Target sequence: MCMKLMKADSRTSDANNRLLTEIAIDLAYNKAQDIYRDLTGVVYYSYDSQYREPCSRNYNDAIRDLEQTKKIFTDGDYDQIPDQVSKAADDIRDCKNQFDRSDINDSKELKKRNTELEVLCDVVKASSKYLRHRNDNDN

Starting binder sequence: DDEDDEKDLEDLLDVKEELKDVMDRFLELLDDDDDHDDDSDDPDEEELLEILIELLYNLIQALEKELEELLE

Backbone model:
């Protein structure tokens, strides 16, 4: 898909903002699942599981929050996205302390990937606030 | 009668600061580009990150244009 030629026109800008938000949500969700798998050795399930590794509860909760964020986005309910994704971001931010207190192999790499995920969540938060602003002006 | 414009200005300035902060943090992560390719196991993720940066830049430009219109 060629995305590079979209113009900064009002209709194109709104479409680009929706695409930005969608891509950021998908990347955050996939990255959280990948980190969870590497941390715990199991594929994420939507149910509660035994949380033996550091951050495993935080990531399980963040994945659920990101699933909900995607549902809200798909429904077009942009007003609720900033609050919903902030819950995921808070869980990801809390993981830094748990990684520091643990003897996890590759904790330096996990901390870097954790920071990348936090930034993606913040992208979703900021871009969805602008989508909300544009919706209010339409009405 | 300009009270709605002041609220819109404050909201947009807050979003602009958040987007610029996020862009700076994103570029710092990518500025390890000598080694950044080594961190990515997935070539599709790397392409999507480049698209995100372009879209984020375009969003910041659109927001700055809207701010200029409000600040007249």
């Amino acid at each position: 898909m060629c995305m590079k030629l979209m113009k900064a026109d009002s209709r194109t800008s709104d479409a680009n903002n929706r695409l930005l938000t969608e891509i950021a949500i998908d990347l955050a969700y996939n990255k959280a699942q990948d980190i969870y798998r590497d941390l715990t050795g199991v594929v994420y399930y939507s149910y509660d599981s035994q949380y033996r590794e550091p951050c495993s509860r935080n990531y399980n909760d963040a994945i659920r929050d990101l699933e909900q964020t995607k549902k809200i986005f798909t429904d077009g309910d942009y007003d609720q996205i900033p609050d919903q994704v902030s819950k995921a971001a808070d869980d990801i931010r809390d993981c830094k302390n748990q990684f520091d207190r643990s003897d996890i192999n590759d904790s330096k790499e996990l901390k870097k990937r954790n920071t990348e995920l936090e930034v993606l969540c913040d992208v979703v938060k900021a871009s969805s606030k602008y989508l909300r602003h544009r919706n209010d002006n339409d009405n | 009668d300009d009270e709605d414009d002041e609220k819109d200005l404050e909201d947009l300035l807050d979003v602009k600061e958040e987007l610029k902060d996020v862009m700076d943090r994103f570029l710092e992560l990518l500025d390890d580009d000598d080694d950044h390719d080594d961190d990515s196991d997935d070539p599709d993720e790397e392409e999507l990150l480049e698209i995100l940066i372009e879209l984020l830049y375009n969003l910041i430009q659109a927001l700055e244009k809207e701010l200029e219109e409000l600040l007249e």

The target was a pectinesterase inhibitor domain-containing protein from Actinidia, and the binder a 72-residue miniprotein. The site was helical. Binder helix 1 ran along the target from Glu116 to His133, while helix 3 covered Asn16 to Leu27 and also reached Tyr130. Hydrophobic contacts lay between charged residues such as the target's Lys31, Asp122 and Lys129.

All structures and outcomes were computed, not measured, with effects on binding inferred from how the predicted interfaces scored. Each mutant was compared with the reference, the best design up to that point, initially the starting binder.

## Mutant 1: positions 5 and 39

The replacements p.Asp5Gln and p.Asp39Ala left the score essentially unchanged, and the reference stood. Neither position, in helix 1 and a loop respectively, touched the target consistently before or after, so these charges appeared dispensable.

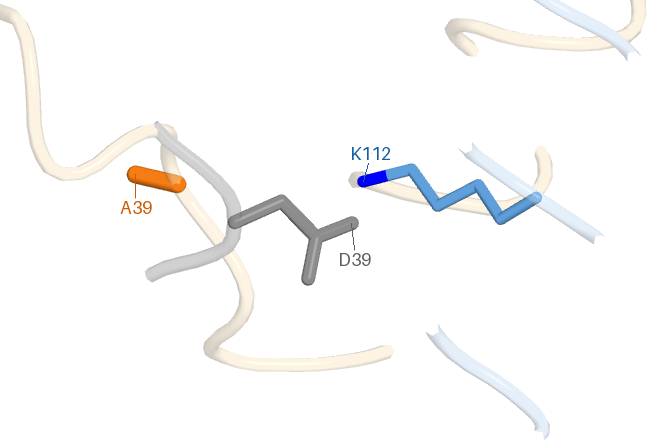
Close-up of p.Asp39Ala with target Lys112, showing the old side chain in gray, the new in orange and the target in blue. The close-ups each come from a single predicted structure, whose polar contacts are dashed; the discussion ignores those that don't recur across predictions.

## Mutant 2: positions 19 and 63

Combining p.Leu19Phe with p.Leu63Phe proved far inferior by the score. Phe19 added target Ser127 to the leucine's contact with Ala126, but Phe63 only grazed target Tyr130, and binder Leu52, Leu59 and Glu66 each lost an interaction. The rigid rings may have crowded the neighbouring side chains.

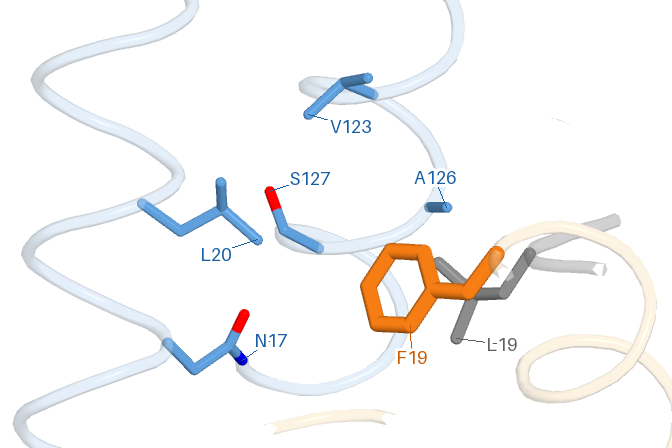
p.Leu19Phe with target Val123, Ala126 and Ser127.

## Mutant 3: positions 15 and 55

With p.Val15Ile and p.Leu55Phe, the score was level with the reference, which was retained. Ile15 reached target Tyr130 as well as Lys129. Phe55 stayed against target Leu19 and Leu20, exchanging Asn16 for Ile23, which binder Leu48 released. Contacts seemed largely redistributed.

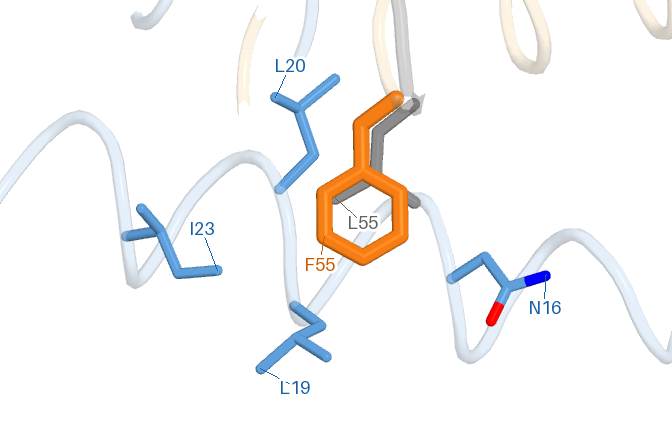
p.Leu55Phe with target Asn16, Leu19, Leu20 and Ile23.

## Mutant 4: positions 22, 62 and 72

The mutant carrying p.Val22Ile, p.Ala62Leu and p.Glu72Ser was superior by the score and became the reference. Ile22 kept valine's target partners, Asp122 and Val123, and Ser72 made no lasting contact. In helix 3, Leu62 lay against target Tyr130, which alanine had scarcely reached. Fuller hydrophobic packing plausibly outweighed the lost hydrogen bond from binder Glu66 to target His133, although no replacement was isolated.

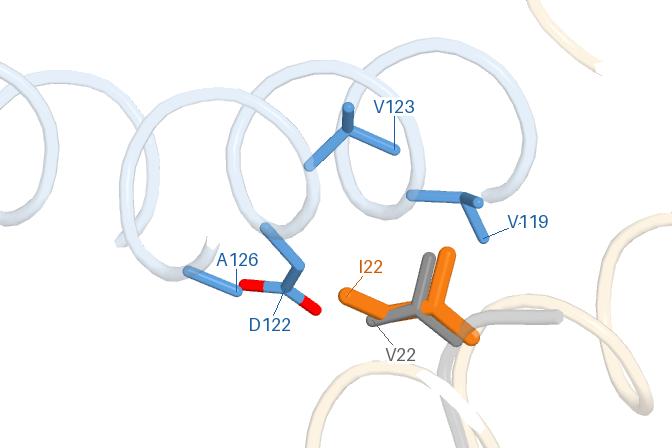
p.Val22Ile with target Asp122 and Val123.

## Mutant 5: positions 48 and 49

By the score, p.Leu48Glu with p.Leu49Gln was inferior. Glu48 abandoned target Ile23 and Leu27 for a salt bridge with Lys31, also approaching the like-charged Glu116. Gln49 hydrogen-bonded to that glutamate, whereas leucine had brushed Leu27. The binder moved and helix 1 lost contacts, suggesting that the polar pairings favoured a poorer placement.

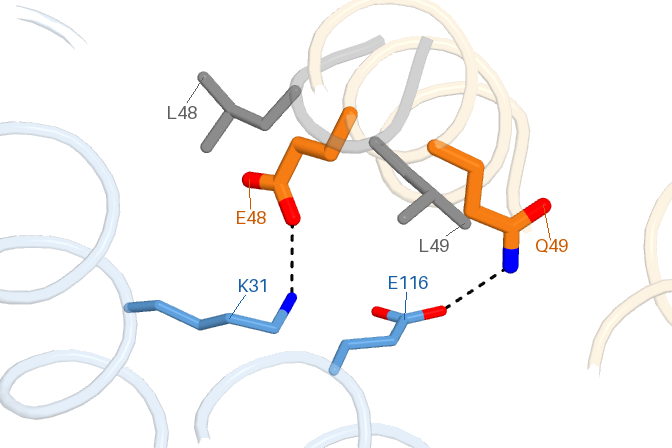
p.Leu48Glu and p.Leu49Gln with target Lys31 and Glu116, the old binder overlaid on the new pose.

## Mutant 6: positions 14 and 22

Introducing p.Asp14Ile and p.Ile22Tyr gave a markedly inferior score. Ile14 could not maintain aspartate's salt bridge to target Lys129. Tyr22 extended its contacts to target Val119, but the bridges from binder Glu18 to Lys129 and Arg25 to Asp122 disappeared. The ring may have displaced helix 1 from its charged partners.

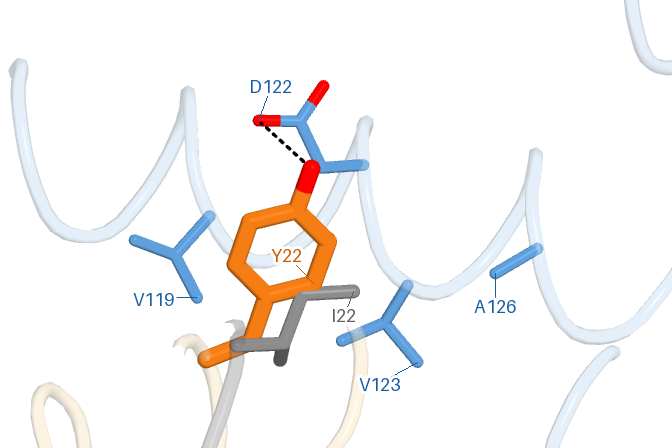
p.Ile22Tyr with target Val119, Asp122 and Val123.

## Mutant 7: positions 8, 26 and 52

Together, p.Asp8Glu, p.Phe26Gln and p.Leu52Thr were inferior by the score. The longer Glu8 gained a hydrogen bond to target His133. However, Gln26 kept target Val119 without Val123, and Thr52 kept Leu20 and Ile23 without Ala24. Reduced hydrophobic coverage was a possible cause, though it could not be assigned to either position.

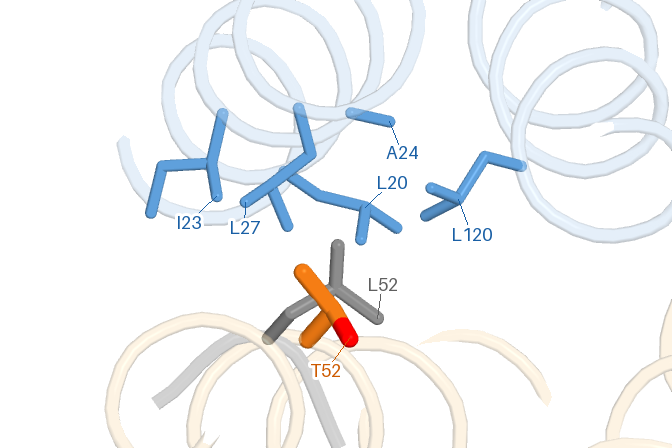
p.Leu52Thr with target Leu20, Ile23 and Ala24.

## Mutant 8: positions 32 and 48

The score hardly responded to p.Asp32Glu and p.Leu48Ala, which were not adopted. Loop residue 32 remained in marginal contact with target Lys112. Ala48 lost target Ile23 but still met Leu27, suggesting that a small nonpolar side chain could suffice there.

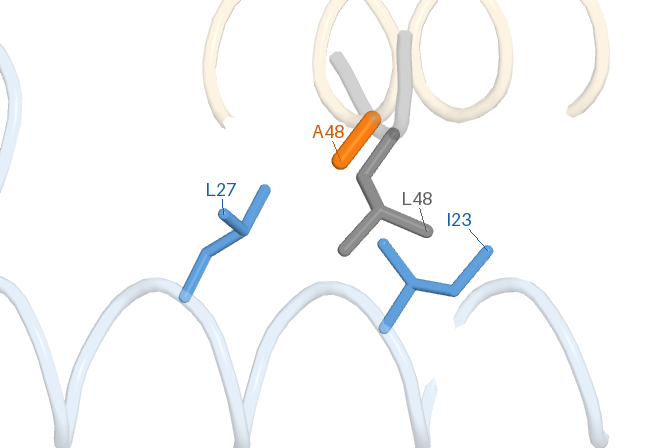
p.Leu48Ala with target Ile23 and Leu27.

## Mutant 9: positions 15 and 19

Pairing p.Val15Ile with p.Leu19Tyr yielded an inferior score. Ile15 again reached target Tyr130. Tyr19 kept target Ala126, added Ser127 and hydrogen-bonded to Asn17, but binder Leu59 and Leu62 both lost Tyr130. Since Ile15 had been tolerated in mutant 3, the ring at 19 was the likelier cause, perhaps by disturbing helix 3.

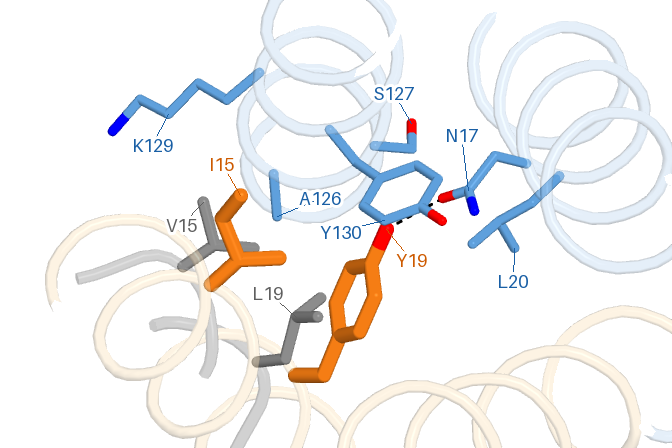
p.Leu19Tyr and p.Val15Ile with target Asn17, Ala126, Ser127, Lys129 and Tyr130.

## Mutant 10: positions 22 and 45

The p.Ile22Gln and p.Glu45Thr mutant scored on a par with the reference and did not replace it. Gln22 preserved the contacts with target Asp122 and Val123, so size may have mattered more than polarity. Thr45 gave up the salt bridge to target Lys31 and only skimmed Leu27, while binder Arg25 gained a bridge to target Glu118.

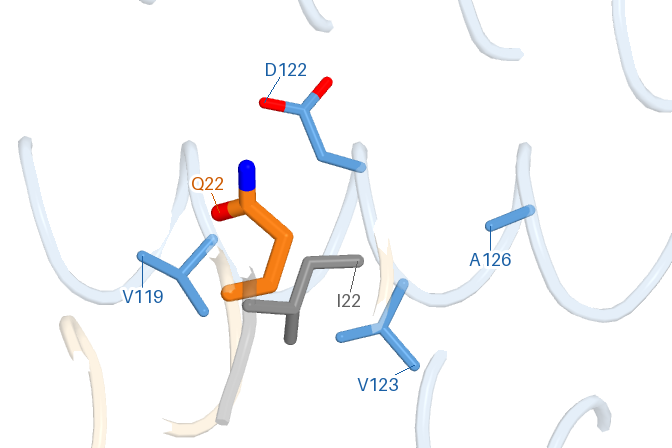
p.Ile22Gln with target Asp122 and Val123.

## Mutant 11: positions 55, 56 and 66

A greatly inferior score followed p.Leu55Phe, p.Leu56Val and p.Glu66Tyr. Phe55 left target Asn16 and Leu19 for Asn17, Val123 and Ser127. The shorter Val56 lost target Leu20, as did binder Leu52, and Tyr66 traded a hydrogen bond to target Tyr130 for one to Asn137. Because Phe55 had been tolerated earlier, the combined loosening around Leu20 and Tyr130 offered a better explanation than that ring alone.

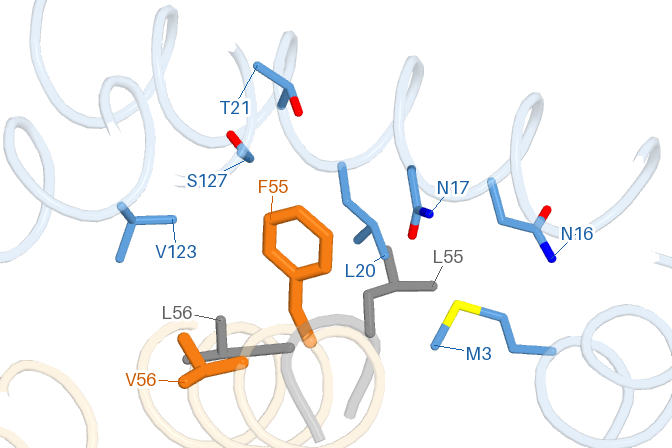
p.Leu55Phe and p.Leu56Val with target Asn16, Asn17, Leu20, Val123 and Ser127.

## Mutant 12: positions 8 and 11

With p.Asp8Glu and p.Asp11Phe, the binder was superior by the score, and both were carried forward. Glu8 hydrogen-bonded to target His133, which Asp8 had merely rested against. Whereas Asp11 had hardly reached His133, Phe11 lay against target Lys129, Tyr130 and His133, taking over the partners of binder Leu12. A ring plausibly suited these aromatic side chains and the lysine's aliphatic stem. The gain came despite losing the bridge from binder Asp14 to Lys129.

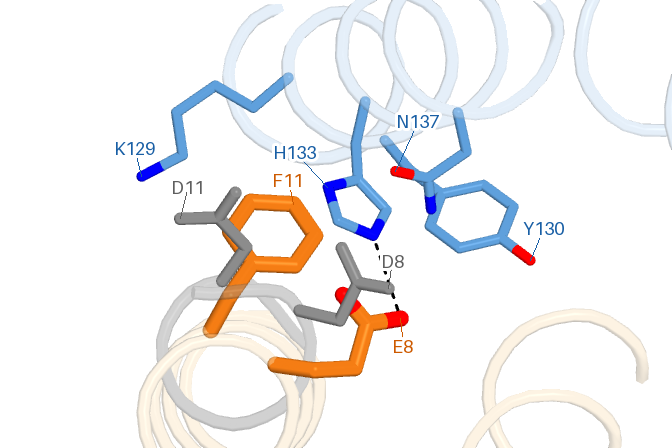
p.Asp11Phe and p.Asp8Glu with target Lys129, Tyr130 and His133.

## Mutant 13: positions 48 and 52

The combination of p.Leu48Glu and p.Leu52Thr was far inferior by the score. Glu48 again swapped hydrophobic contacts for a bridge to target Lys31, this time near the like-charged Asp34. Thr52 left target Leu20, Ile23 and Ala24 for Leu120 as the binder repositioned. Making both positions polar probably deprived helix 3 of its anchor.

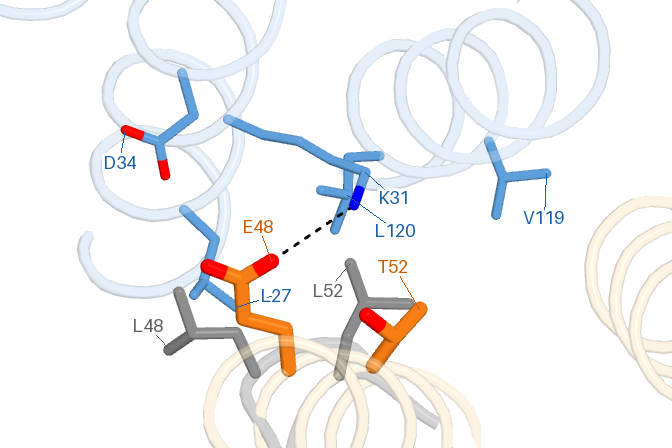
p.Leu52Thr and p.Leu48Glu with target Leu27, Lys31, Asp34 and Leu120, the old binder overlaid on the new pose.

## Mutant 14: positions 15 and 26

The replacements p.Val15Leu and p.Phe26Gln produced a superior score and defined a new reference. Valine had only grazed target Ala126, whereas Leu15 settled against both Ala126 and Tyr130. Gln26 retained target Val119 but relinquished Leu120 and Val123. The longer reach of leucine was a plausible benefit, though not isolated. With Glu8 and Gln26 both now in improved designs, Thr52 became the likeliest liability in mutant 7.

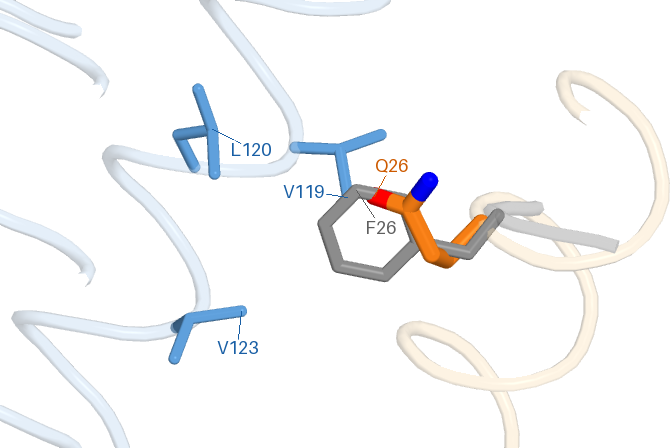
p.Phe26Gln with target Val119, Leu120 and Val123.

## Mutant 15: positions 52 and 59

By the score, p.Leu52Met with p.Leu59Ser was severely inferior. Met52 kept leucine's target partners. Ser59 hydrogen-bonded to target Ser13 and Asn17 and still touched Tyr130, but lost Leu20 and Ser127. The binder shifted, and its Leu15, Glu18 and Leu19 lost contacts. Removing hydrophobic bulk at 59 seemed the more probable cause.

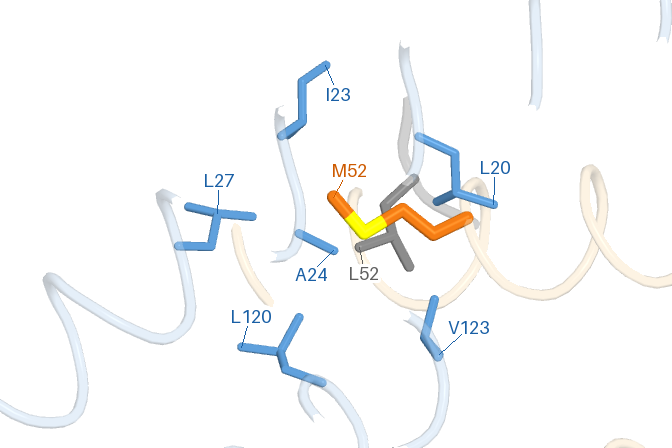
p.Leu52Met with target Leu20, Ile23 and Ala24.

## Mutant 16: positions 8 and 55

The mutant bearing p.Glu8Val and p.Leu55Phe scored as far inferior. Val8 lost the hydrogen bond to target His133 and found no stable partner. The binder reoriented, moving Phe55 from target Asn16, Leu19 and Leu20 to Glu116, Val119 and Leu120. Phe55 had now met different partners in each background, suggesting that it located helix 3 less reliably than leucine.

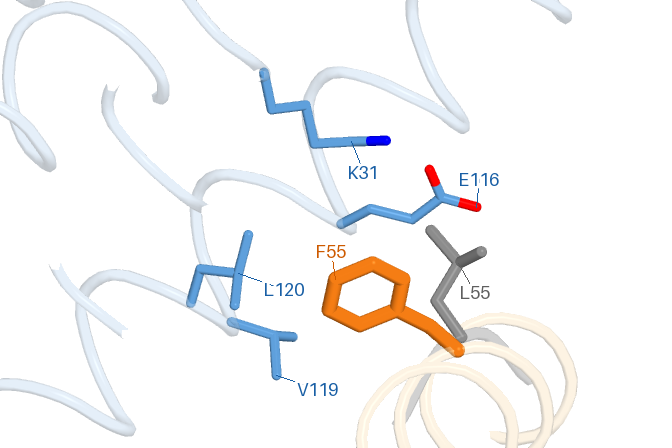
p.Leu55Phe with target Glu116, Val119 and Leu120, the old binder overlaid on the new pose.

## Mutant 17: positions 45 and 56

An inferior score resulted from p.Glu45Arg and p.Leu56Ser. Glu45 had lain against target Leu27, near Asp34. Arg45 bridged to target Glu116 but approached Lys31, exchanging one possible repulsion for another. Ser56 scarcely reached target Leu20, echoing the contact lost when valine shortened this position.

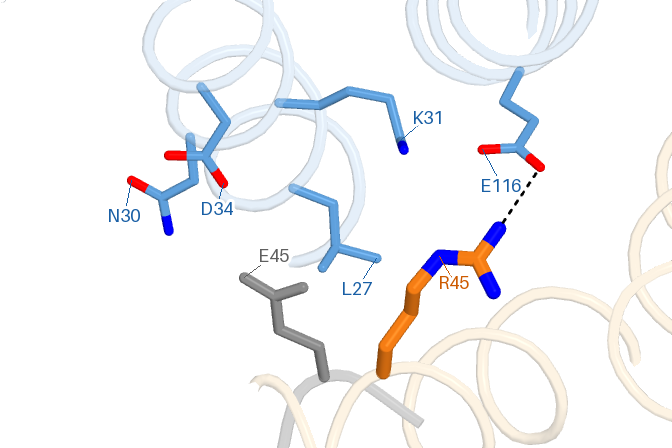
p.Glu45Arg with target Leu27, Lys31, Asp34 and Glu116.

## Mutant 18: positions 32 and 55

The conservative pair p.Asp32Glu and p.Leu55Ile was inferior by the score. Asp32 by now formed a salt bridge with target Lys112, which Glu32 replaced with a backbone hydrogen bond. Ile55 kept leucine's partners, yet binder Leu56 lost target Leu20 and Leu59 lost Ser127. Either the missing bridge or the altered branching at 55 could have been responsible.

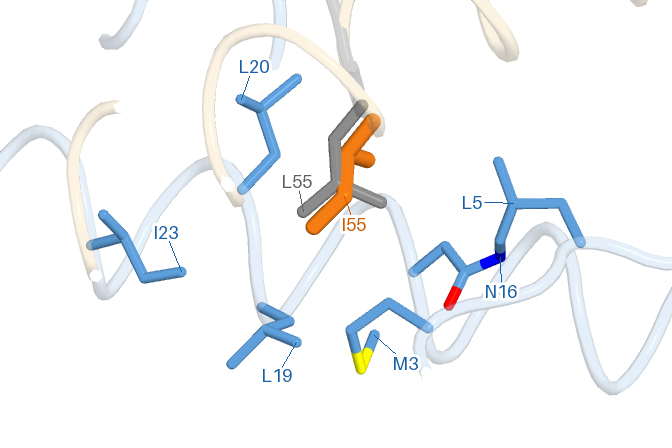
p.Leu55Ile with target Asn16, Leu19 and Leu20.

## Mutant 19: positions 22 and 48

With p.Ile22Trp and p.Leu48Ile, the design was far inferior by the score. Trp22 kept target Asp122 but exchanged Val123 for Ala126, which binder Glu18 lost. Binder Ile48 and Ile51 both lost target Ile23. Since Ala48 had shed that contact harmlessly, and Tyr22 had also accompanied a steep decline, excess bulk at 22 was the stronger suspect.

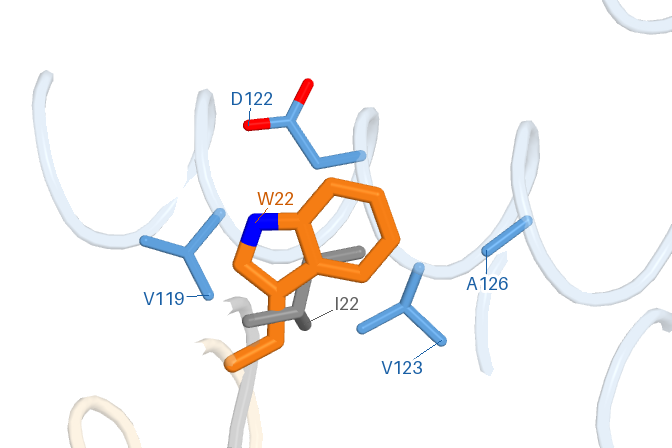
p.Ile22Trp with target Asp122, Val123 and Ala126.

## The final design and the target's preferences

Mutant 14 was the best overall, far superior to the start by the score, with a confidently predicted interface. It carried p.Asp8Glu, p.Asp11Phe, p.Val15Leu, p.Val22Ile, p.Phe26Gln, p.Ala62Leu and p.Glu72Ser.

Final binder sequence: DDEDDEKELEFLLDLKEELKDIMDRQLELLDDDDDHDDDSDDPDEEELLEILIELLYNLIQLLEKELEELLS

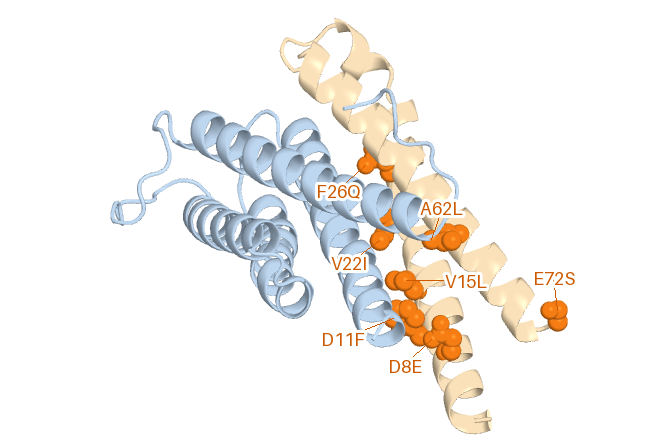
The final complex, with the target in pale blue, the binder in pale orange and side chains differing from the start as orange spheres.

The predictions favoured hydrophobic coverage of two target regions. Around Leu20 and Ile23, they preferred binder leucines at 52, 55, 56 and 59, with a nonpolar residue at 48. Around Ala126, Tyr130 and His133, they favoured designs with phenylalanine at 11 and leucines at 15, 19, 62 and 63. Position 22, facing target Asp122 and Val123, suited a moderate side chain such as isoleucine or glutamine, and position 26 needed no ring.

Polar contacts bordered this core in the preferred model, joining binder Glu8 to target His133, Glu18 to Lys129, Arg25 to Glu118 and Asp122, Asp32 to Lys112, and Glu66 to Tyr130. Although replacements were always tested in combination, the predictions argued against aromatic rings at 19 and 22, glutamate at 48, and small or polar residues at 52, 56 and 59. New hydrogen bonds or salt bridges generally failed to compensate for disrupting the hydrophobic core.